# Designing a minibinder against a Parasutterella polyprenyl synthetase

Target, a polyprenyl synthetase family protein from Parasutterella (possibly a single domain): MSQVAAAVQRIIAPISEDLLAVDREVIDDLQSDIPLIKKISDYIVTAGGKRMRPIVLMLIARALGYQGKEHIFLATMIEYVHTASLLHDDVVDESDLRRGKPTAGFKWGNAAAILTGDFMYSRAFQLMVRTQNLRICEIVAGAVNRVSEGEVIQLLNIHDTTLDEARYFDVIERKTGVLFEVAARMASVVAGASKEVEDKMAEYALCLGRAFQIIDDVLDYTGTKDNIGKNLGTDLREGK

Starting binder, 65 residues: MSEKEEILKFMVSALYFAYNNGVSEEELIESVRKYLEDKGVPEEAQKVFIEAIRILFPFFKERRR

Structure prediction before any mutation:
Amino acid sequence: MSQVAAAVQRIIAPISEDLLAVDREVIDDLQSDIPLIKKISDYIVTAGGKRMRPIVLMLIARALGYQGKEHIFLATMIEYVHTASLLHDDVVDESDLRRGKPTAGFKWGNAAAILTGDFMYSRAFQLMVRTQNLRICEIVAGAVNRVSEGEVIQLLNIHDTTLDEARYFDVIERKTGVLFEVAARMASVVAGASKEVEDKMAEYALCLGRAFQIIDDVLDYTGTKDNIGKNLGTDLREGK
Amino acid sequence: MSEKEEILKFMVSALYFAYNNGVSEEELIESVRKYLEDKGVPEEAQKVFIEAIRILFPFFKERRR
């Protein structure tokens, strides 16, 4: 095994433990004495399926040589922003289900869902302040602003039959891609990388986010048209 | 571990490997393309993953000097 193959394994191997630490930290930092907030927060964070953005952060940080533990808090922060955006998105989209389960808006009403999302944003900001790092604060504040703009733009475009491809991708970047960018930027900052490296890692992560969105869109399309497509990996290799 | 998580680990690992070993951009892209084809990744997504490599590789190759 080459020296580089061994170095790559040192980056990849600890990710499972890092993810378990994030799962624990997400629960620990989201505690509230307000029963309704705790109930809704617990419901949302136990829904699962929120691991890609933490993985991006952890892999990039370790690939840049980071050896500390602060990336766990940064990953937790991303999960709070992401989950808060999902709570708000479900209200804006008037969704009753997410991954087959009732949305918080459906279960407790839209007001409760919106306010719990605000709580989760505020907790993310508390974690942000604990970093004592103005660049992290700048990155997170900018990300939340862009997510908010994306939600409004998406709302405005719901009835617009003239939406072209460029405007479609602009909405996707503002809503879903920004947190991949944030993961890369925060990983670069915590690893002590230059701004130039940070910017390039951000471009890279945005591409990763777009690629995974395309994969999800293809899976949704094939799953909707054909329940027999259960061998999706084989079908995709065949060019179907 | 989900298949998307495997792809993500591969993408980061491949870039790190190329950065540290002087692998050419063409060699890296070919390796990534073959991996993504084997995983059954849609061609449209493959193009975007390869674009990600084209963004970072010249930048890091230049800075290794």
């Amino acid at each position: 095994m080459s020296q580089v193959a061994a170095a790559v394994q040192r980056i990849i191997a600890p990710i499972s433990e890092d993810l378990l630490a994030v799962d624990r930290e997400v629960i620990d930092d989201l505690q509230s004495d307000i029963p309704l907030i705790k109930k809704i927060s617990d419901y949302i964070v136990t829904a699962g399926g929120k691991r890609m953005r933490p993985i991006v952060l952890m892999l990039i940080a370790r690939a840049l040589g980071y050896q500390g533990k602060e990336h766990i808090f940064l990953a937790t922060m991303i999960e709070y922003v992401h989950t808060a955006s999902l709570l708000h998105d479900d209200v804006v989209d008037e969704s009753d289900l997410r991954r087959g389960k009732p949305t918080a808006g459906f279960k407790w009403g839209n007001a409760a869902a919106i306010l719990t999302g605000d709580f989760m944003y505020s907790r993310a900001f508390q974690l942000m302040v604990r970093t004592q790092n103005l660049r992290i604060c700048e990155i997170v504040a900018g990300a939340v602003n862009r997510v908010s703009e994306g939600e409004v733009i998406q709302l405005l475009n719901i009835h617009d039959t003239t939406l072209d491809e460029a405007r479609y991708f602009d909405v996707i970047e503002r809503k879903t891609g920004v947190l991949f960018e944030v993961a890369a930027r925060m990983a670069s900052v915590v690893a002590g990388a230059s701004k130039e490296v940070e910017d390039k890692m951000a471009e890279y992560a945005l591409c990763l986010g777009r690629a995974f969105q395309i994969i999800d869109d293809v899976l949704d399309y094939t799953g909707t048209k054909d329940n027999i497509g259960k061998n999706l990996g084989t079908d995709l290799r065949e060019g179907k | 571990m989900s298949e998307k998580e495997e792809i993500l680990k591969f993408m980061v690992s491949a870039l790190y490997f190329a950065y540290n070993n002087g692998v050419s951009e063409e060699e890296l892209i070919e390796s990534v393309r073959k991996y993504l084809e084997d995983k059954g990744v849609p061609e449209e997504a493959q193009k975007v993953f390869i674009e990600a490599i084209r963004i970072l590789f010249p930048f890091f190759k230049e800075r290794r000097r």

The site was a largely helical, hydrophobic surface. The binder's first helix lay against the target's N-terminal helix and the stretch from Met52 to Ala63, reaching across to Tyr204 and Phe212. Its third helix followed the target from Glu196 to Ile215. All structures and binding outcomes here were computed, and none was checked by experiment.

Each design was made from the current lead, the best sequence up to that point. Edited residues always belong to the binder, and the residues they touched belong to the target.

Design 1. Tyr16Val/Phe49Val/Arg63Glu changed both interface helices. Tyr16 had rested on Ile11 and Ala63, Phe49 on Leu208, Ala211, Phe212 and Ile215, and Arg63 had formed a salt bridge with Glu196. The combination was predicted to weaken binding greatly, and the binder could not be placed reliably. Shrinking the aromatics and putting an acid opposite Glu196 could each have contributed.

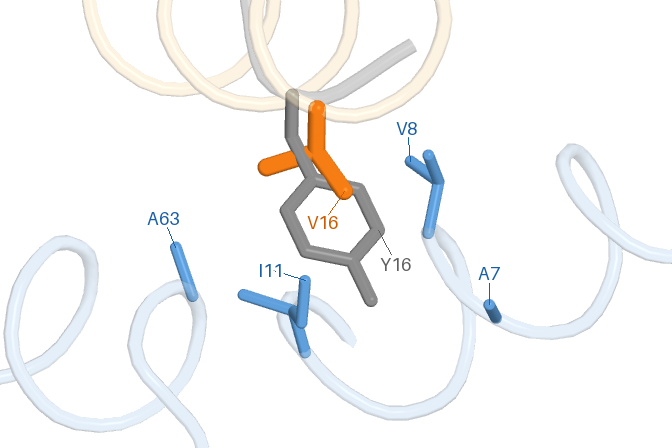
Tyr16Val laid onto the earlier pose near target Ala7, Val8, Ile11 and Ala63, with the old side chain gray, the new one orange and the target's residues blue. These views use one predicted model apiece and draw its polar contacts as dashes; the text goes by what most predictions agree on, which may be fewer bonds.

Design 2. Glu44Leu replaced a third-helix acid that only grazed Ile214. The result was a large predicted loss. Leu44 did settle against Ile214, a seemingly good hydrophobic match, so the contacts did not explain the outcome.

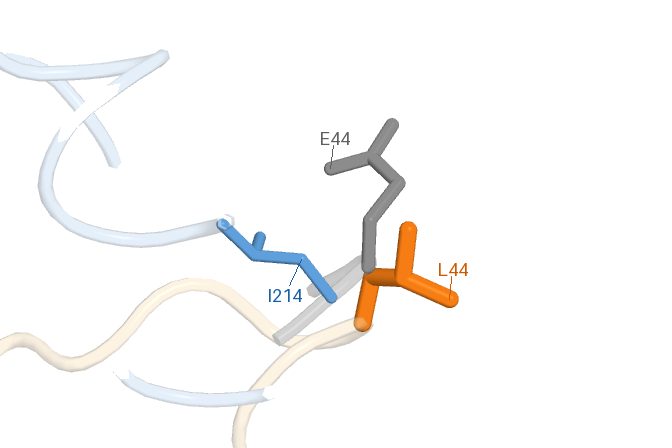
Glu44Leu beside target Ile214.

Design 3. Glu5Trp/Ser13Tyr/Ala45Val enlarged three side chains. Glu5 had paired with Arg51 and touched Ile55, Ser13 had met Val8, and Ala45 had sat against Ala211, Ile214 and Ile215. These edits were predicted to be strongly deleterious. No trustworthy pose emerged, perhaps because of crowding or the removal of the salt bridge.

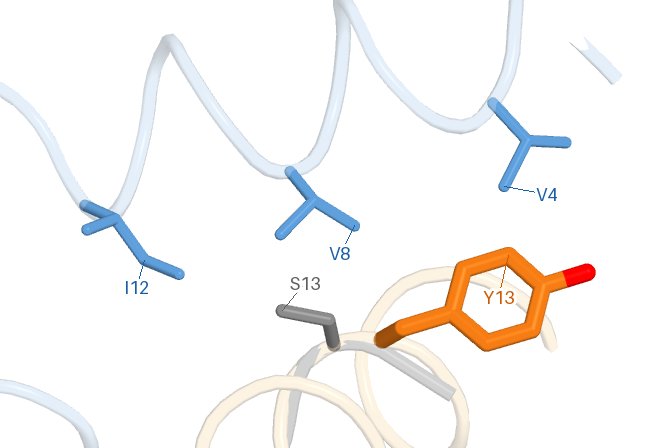
Ser13Tyr with target Val4, Val8 and Ile12.

Design 4. Glu5Asp/Ile55Arg/Phe59Leu altered the acid paired with Arg51, an isoleucine lying on Glu203, and a ring covering Glu196, Val197 and Lys200. Binding was predicted to weaken. Arg55 made a salt bridge with Glu203, but the shorter Asp5 lost Arg51, Leu59 lost Glu196, and the binder's Glu62 came near that same target acid. The new ion pair apparently did not cover these costs.

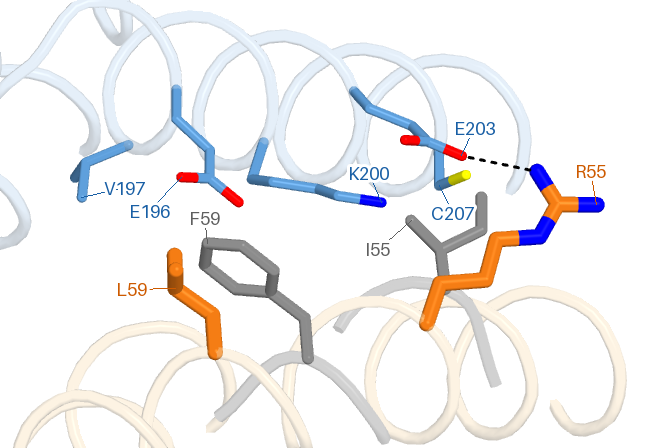
Phe59Leu and Ile55Arg with target Glu196, Val197, Lys200, Glu203 and Cys207.

Design 5. Ile7Val/Lys39Gly/Leu56Arg touched all three helices. Ile7 had leaned on Phe212 and Leu56 on Lys200 and Tyr204, while Lys39 had no lasting partner. A large predicted loss followed. Val7 kept its contact, and Arg56 paired with Glu203 but brought a positive charge close to Lys200. That repulsion may have hurt, as may a helix-destabilizing glycine at position 39.

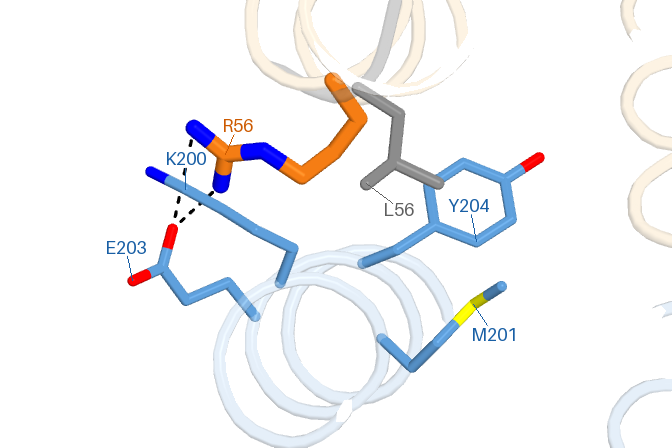
Leu56Arg among target Lys200, Met201, Glu203 and Tyr204.

Design 6. Lys9Ala trimmed a first-helix side chain that lay against Ile12 and Leu59. This edit was predicted to strengthen binding, and the design became the current lead. Ala9 kept Ile12. Elsewhere, the binder's Met1 reached target Leu19, and its Glu3 and Lys4 reached target Ile228. A small, helix-friendly residue probably suited these nonpolar neighbors better than a long, charged one.

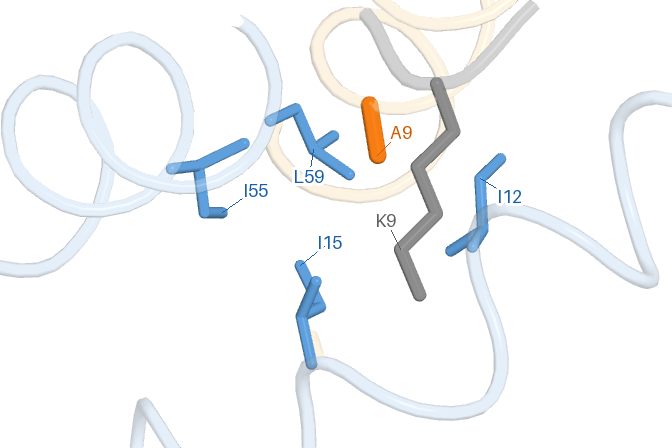
Lys9Ala with target Ile12, Ile15, Ile55 and Leu59.

Design 7. Phe17Leu removed a ring that spanned Val4, Ala7, Val8 and Ile11. The swap was predicted to be neutral and was not kept. Leu17 held all of those partners except Val8, suggesting that a smaller hydrophobic side chain could do much the same job.

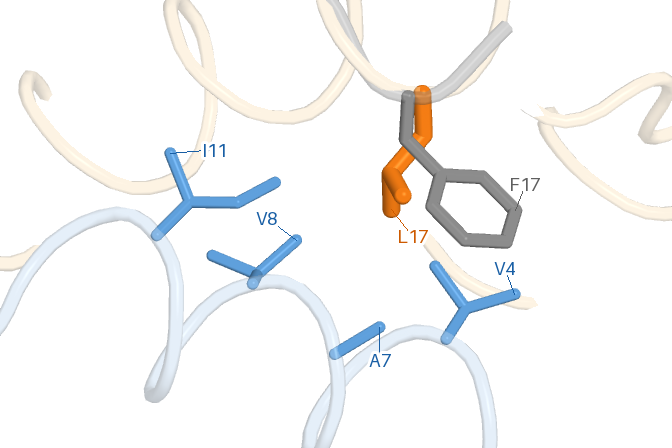
Phe17Leu against target Val4, Ala7, Val8 and Ile11.

Design 8. Glu3Met/Glu44Asp/Phe49Ile came next. Glu3 had hydrogen-bonded to the backbone of Ile228 and Gly229, Glu44 had brushed Ile214, and Phe49 had covered the patch around Leu208 and Phe212. The set was predicted to weaken binding sharply, leaving the pose uncertain. As in design 1, position 49 had received a β-branched residue, which fits helices less well, but neither design isolated that edit.

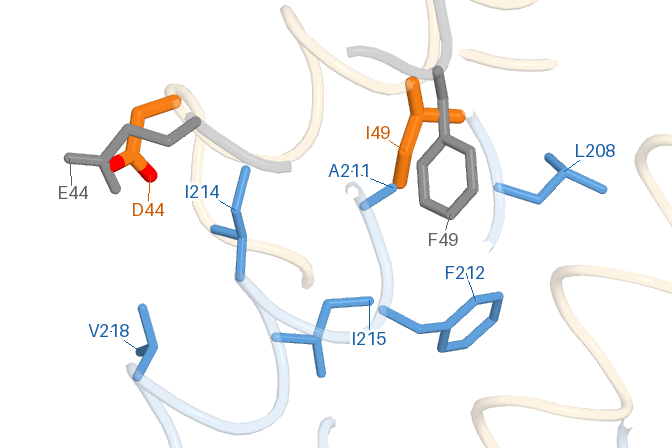
Phe49Ile and Glu44Asp laid onto the earlier pose, with target Leu208, Ala211, Phe212, Ile214, Ile215 and Val218.

Design 9. Leu56Met changed a residue that touched Glu203 and Tyr204 in the current lead. Predicted binding stayed about the same, and so did the lead. Met56 lay against Lys200, Met201 and Tyr204, while the binder's Glu3 and Lys4 let go of target Ile228. Position 56 seemed to tolerate another uncharged, hydrophobic shape.

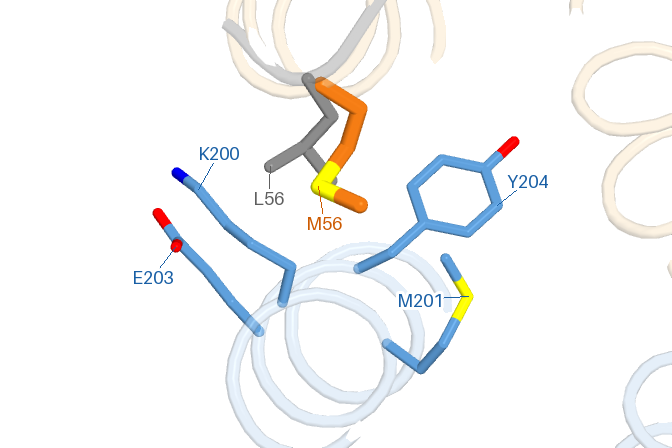
Leu56Met with target Lys200, Met201, Glu203 and Tyr204.

Design 10. Leu15Phe/Gly22Asp/Leu56Val edited two leucines that both met Tyr204, with Leu56 also on Glu203, and a loop glycine with no stable target contact. The outcome was a predicted gain, making this the current lead. Phe15 and Val56 both stayed on Tyr204, Val56 added Lys200, and Asp22 remained free of the target. The binder's Phe60 also met target Val197. Better packing around Tyr204 was a plausible cause, though no single edit could be credited.

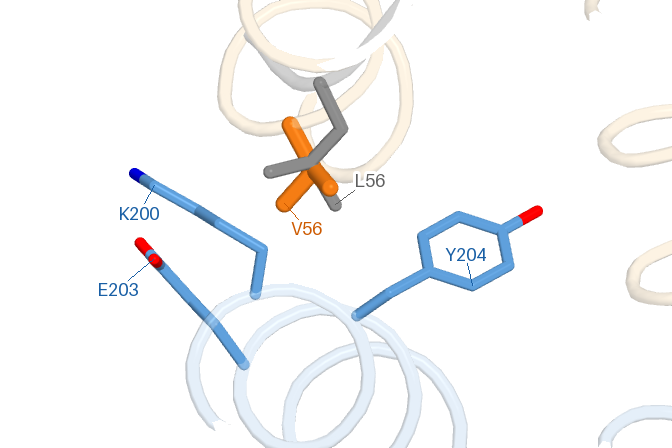
Leu56Val beside target Lys200, Glu203 and Tyr204.

Design 11. Phe15Lys/Lys39Arg/Ile53Leu replaced the ring on Tyr204 and two residues with only glancing contacts, Lys39 near Ile228 and Gly229 and Ile53 near Tyr204. The trio was predicted to be highly deleterious. Leu53 rested on Tyr204, Arg39 stayed marginal, and Lys15 lay against Met201 and Tyr204. Placing a charge on that nonpolar surface was the likeliest cost, since the other swaps were conservative.

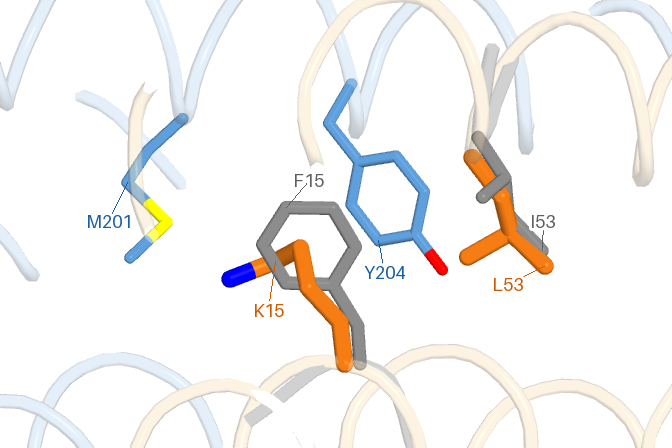
Phe15Lys and Ile53Leu with target Met201 and Tyr204.

Design 12. Ser13Gly/Phe17Leu/Ile55Ser shrank three residues. Ser13 had touched Val8 and Ile11, Phe17 had covered Gln3, Val4, Ala7 and Ile11, and Ile55 had skimmed Glu203. The net effect was predicted to be neutral, so the lead stood. Gly13 and Ser55 made only faint contacts, and Leu17 lost Ile11. New packing by the binder's Phe15 on target Ala63 and Leu64 may have offset such losses.

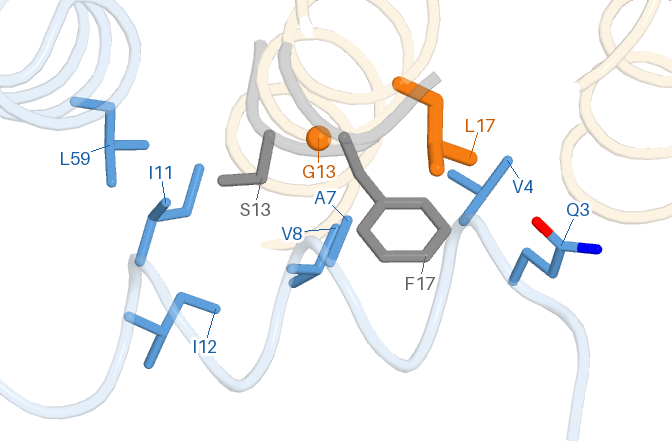
Phe17Leu and Ser13Gly along target Gln3, Val4, Ala7, Val8, Ile11, Ile12 and Leu59.

Design 13. Ser13Gly/Phe17Leu/Val48Ala repeated the two edits facing the target's N-terminal helix and shortened a valine resting on Ala211. Again there was little predicted change, and nothing was carried forward. Ala48 still reached Ala211, and Leu17 lay on Ala7, Val8 and Ile11. These positions appeared to accept smaller residues, at least in combination.

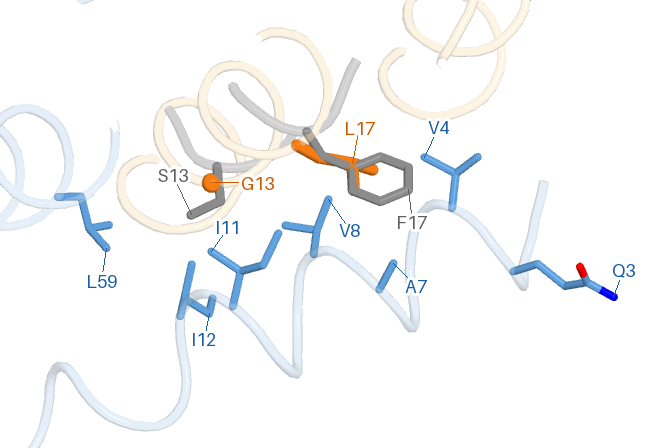
Phe17Leu and Ser13Gly near target Gln3, Val4, Ala7, Val8, Ile11, Ile12 and Leu59.

Design 14. Glu3Lys/Ile55Ser/Pro58Ser changed an acid hydrogen-bonded to the Ile228 backbone, the isoleucine skimming Glu203, and a third-helix proline with no regular partner. Together they were predicted to be beneficial, and the design became the current lead. Ser55 hydrogen-bonded to Lys200, while neither Lys3 nor Ser58 held on to the target. The binder's Phe15 gained target Met201, and its Ile53 settled on Tyr204. Removing the proline may have eased the helix. Ile55Ser had also appeared in the neutral design 12, so the hydrogen bond could not simply take the credit.

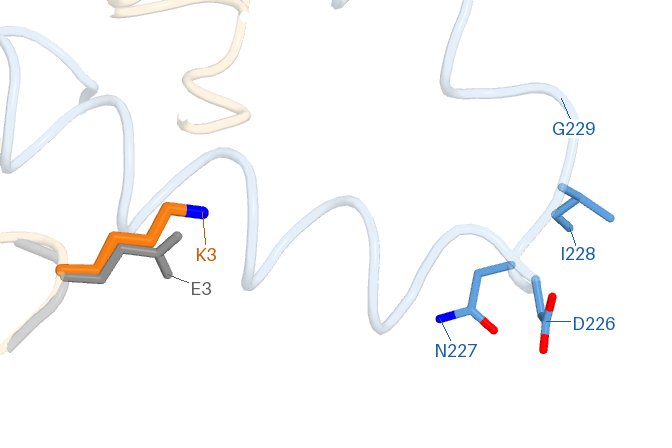
Glu3Lys near target Asp226, Asn227, Ile228 and Gly229.

Design 15. Phe49Leu replaced the ring lying on Leu208, Ala211, Phe212 and Ile215. It was predicted to be neutral, and the lead was retained. Leu49 kept Leu208 and Ala211 but lost the other partners. The ring therefore seemed dispensable here, so its removal alone may not explain designs 1 and 8.

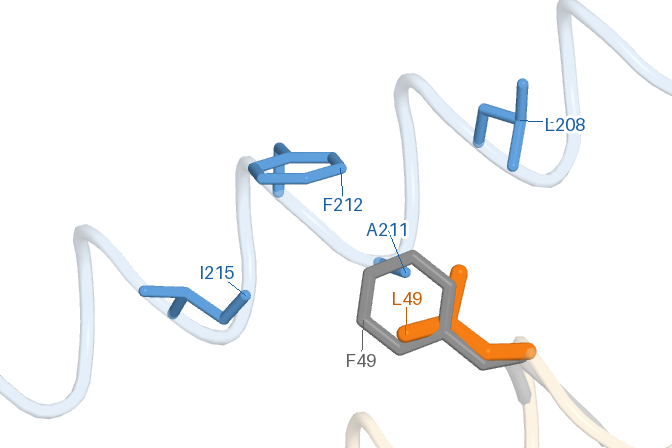
Phe49Leu with target Leu208, Ala211, Phe212 and Ile215.

Design 14 was the best overall. It carried Glu3Lys/Lys9Ala/Leu15Phe/Gly22Asp/Ile55Ser/Leu56Val/Pro58Ser, with a confidently modelled interface and a large predicted gain over the start.

Final binder: MSKKEEILAFMVSAFYFAYNNDVSEEELIESVRKYLEDKGVPEEAQKVFIEAIRSVFSFFKERRR

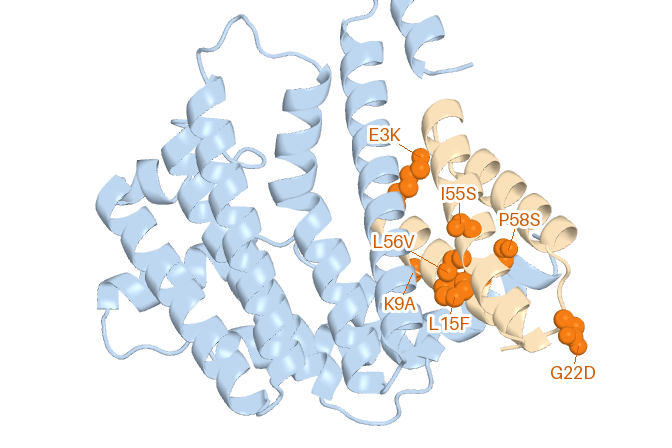
The final complex, with the target pale blue, the binder pale orange and the side chains that differ from the start as orange spheres.

For this target, the predictions favored a hydrophobic face spread over two helices. On the binder's first helix, Ile7, Leu8, Met11 and Val12 covered the target surface around Met52, Leu59, Leu208 and Phe212, though they went largely untested. Alanine was preferred to lysine at binder position 9, and phenylalanine or leucine served at 17 and 49. Target Tyr204 was best surrounded by uncharged residues such as the binder's Phe15, Ile53 and Val56, with Phe59 and Phe60 extending the cover to target Val197. Polar links completed the final model, joining binder Lys4, Ser55 and Arg63 to target Asp216, Lys200 and Glu196, respectively.

The predictions disfavored leucine at binder position 44. More tentatively, since these edits came in groups, they argued against positive charge at 15 or 56, an acid at 63, valine or isoleucine at 49, and added bulk at 5, 13 and 45. An extra contact or salt bridge was no guarantee of a predicted gain.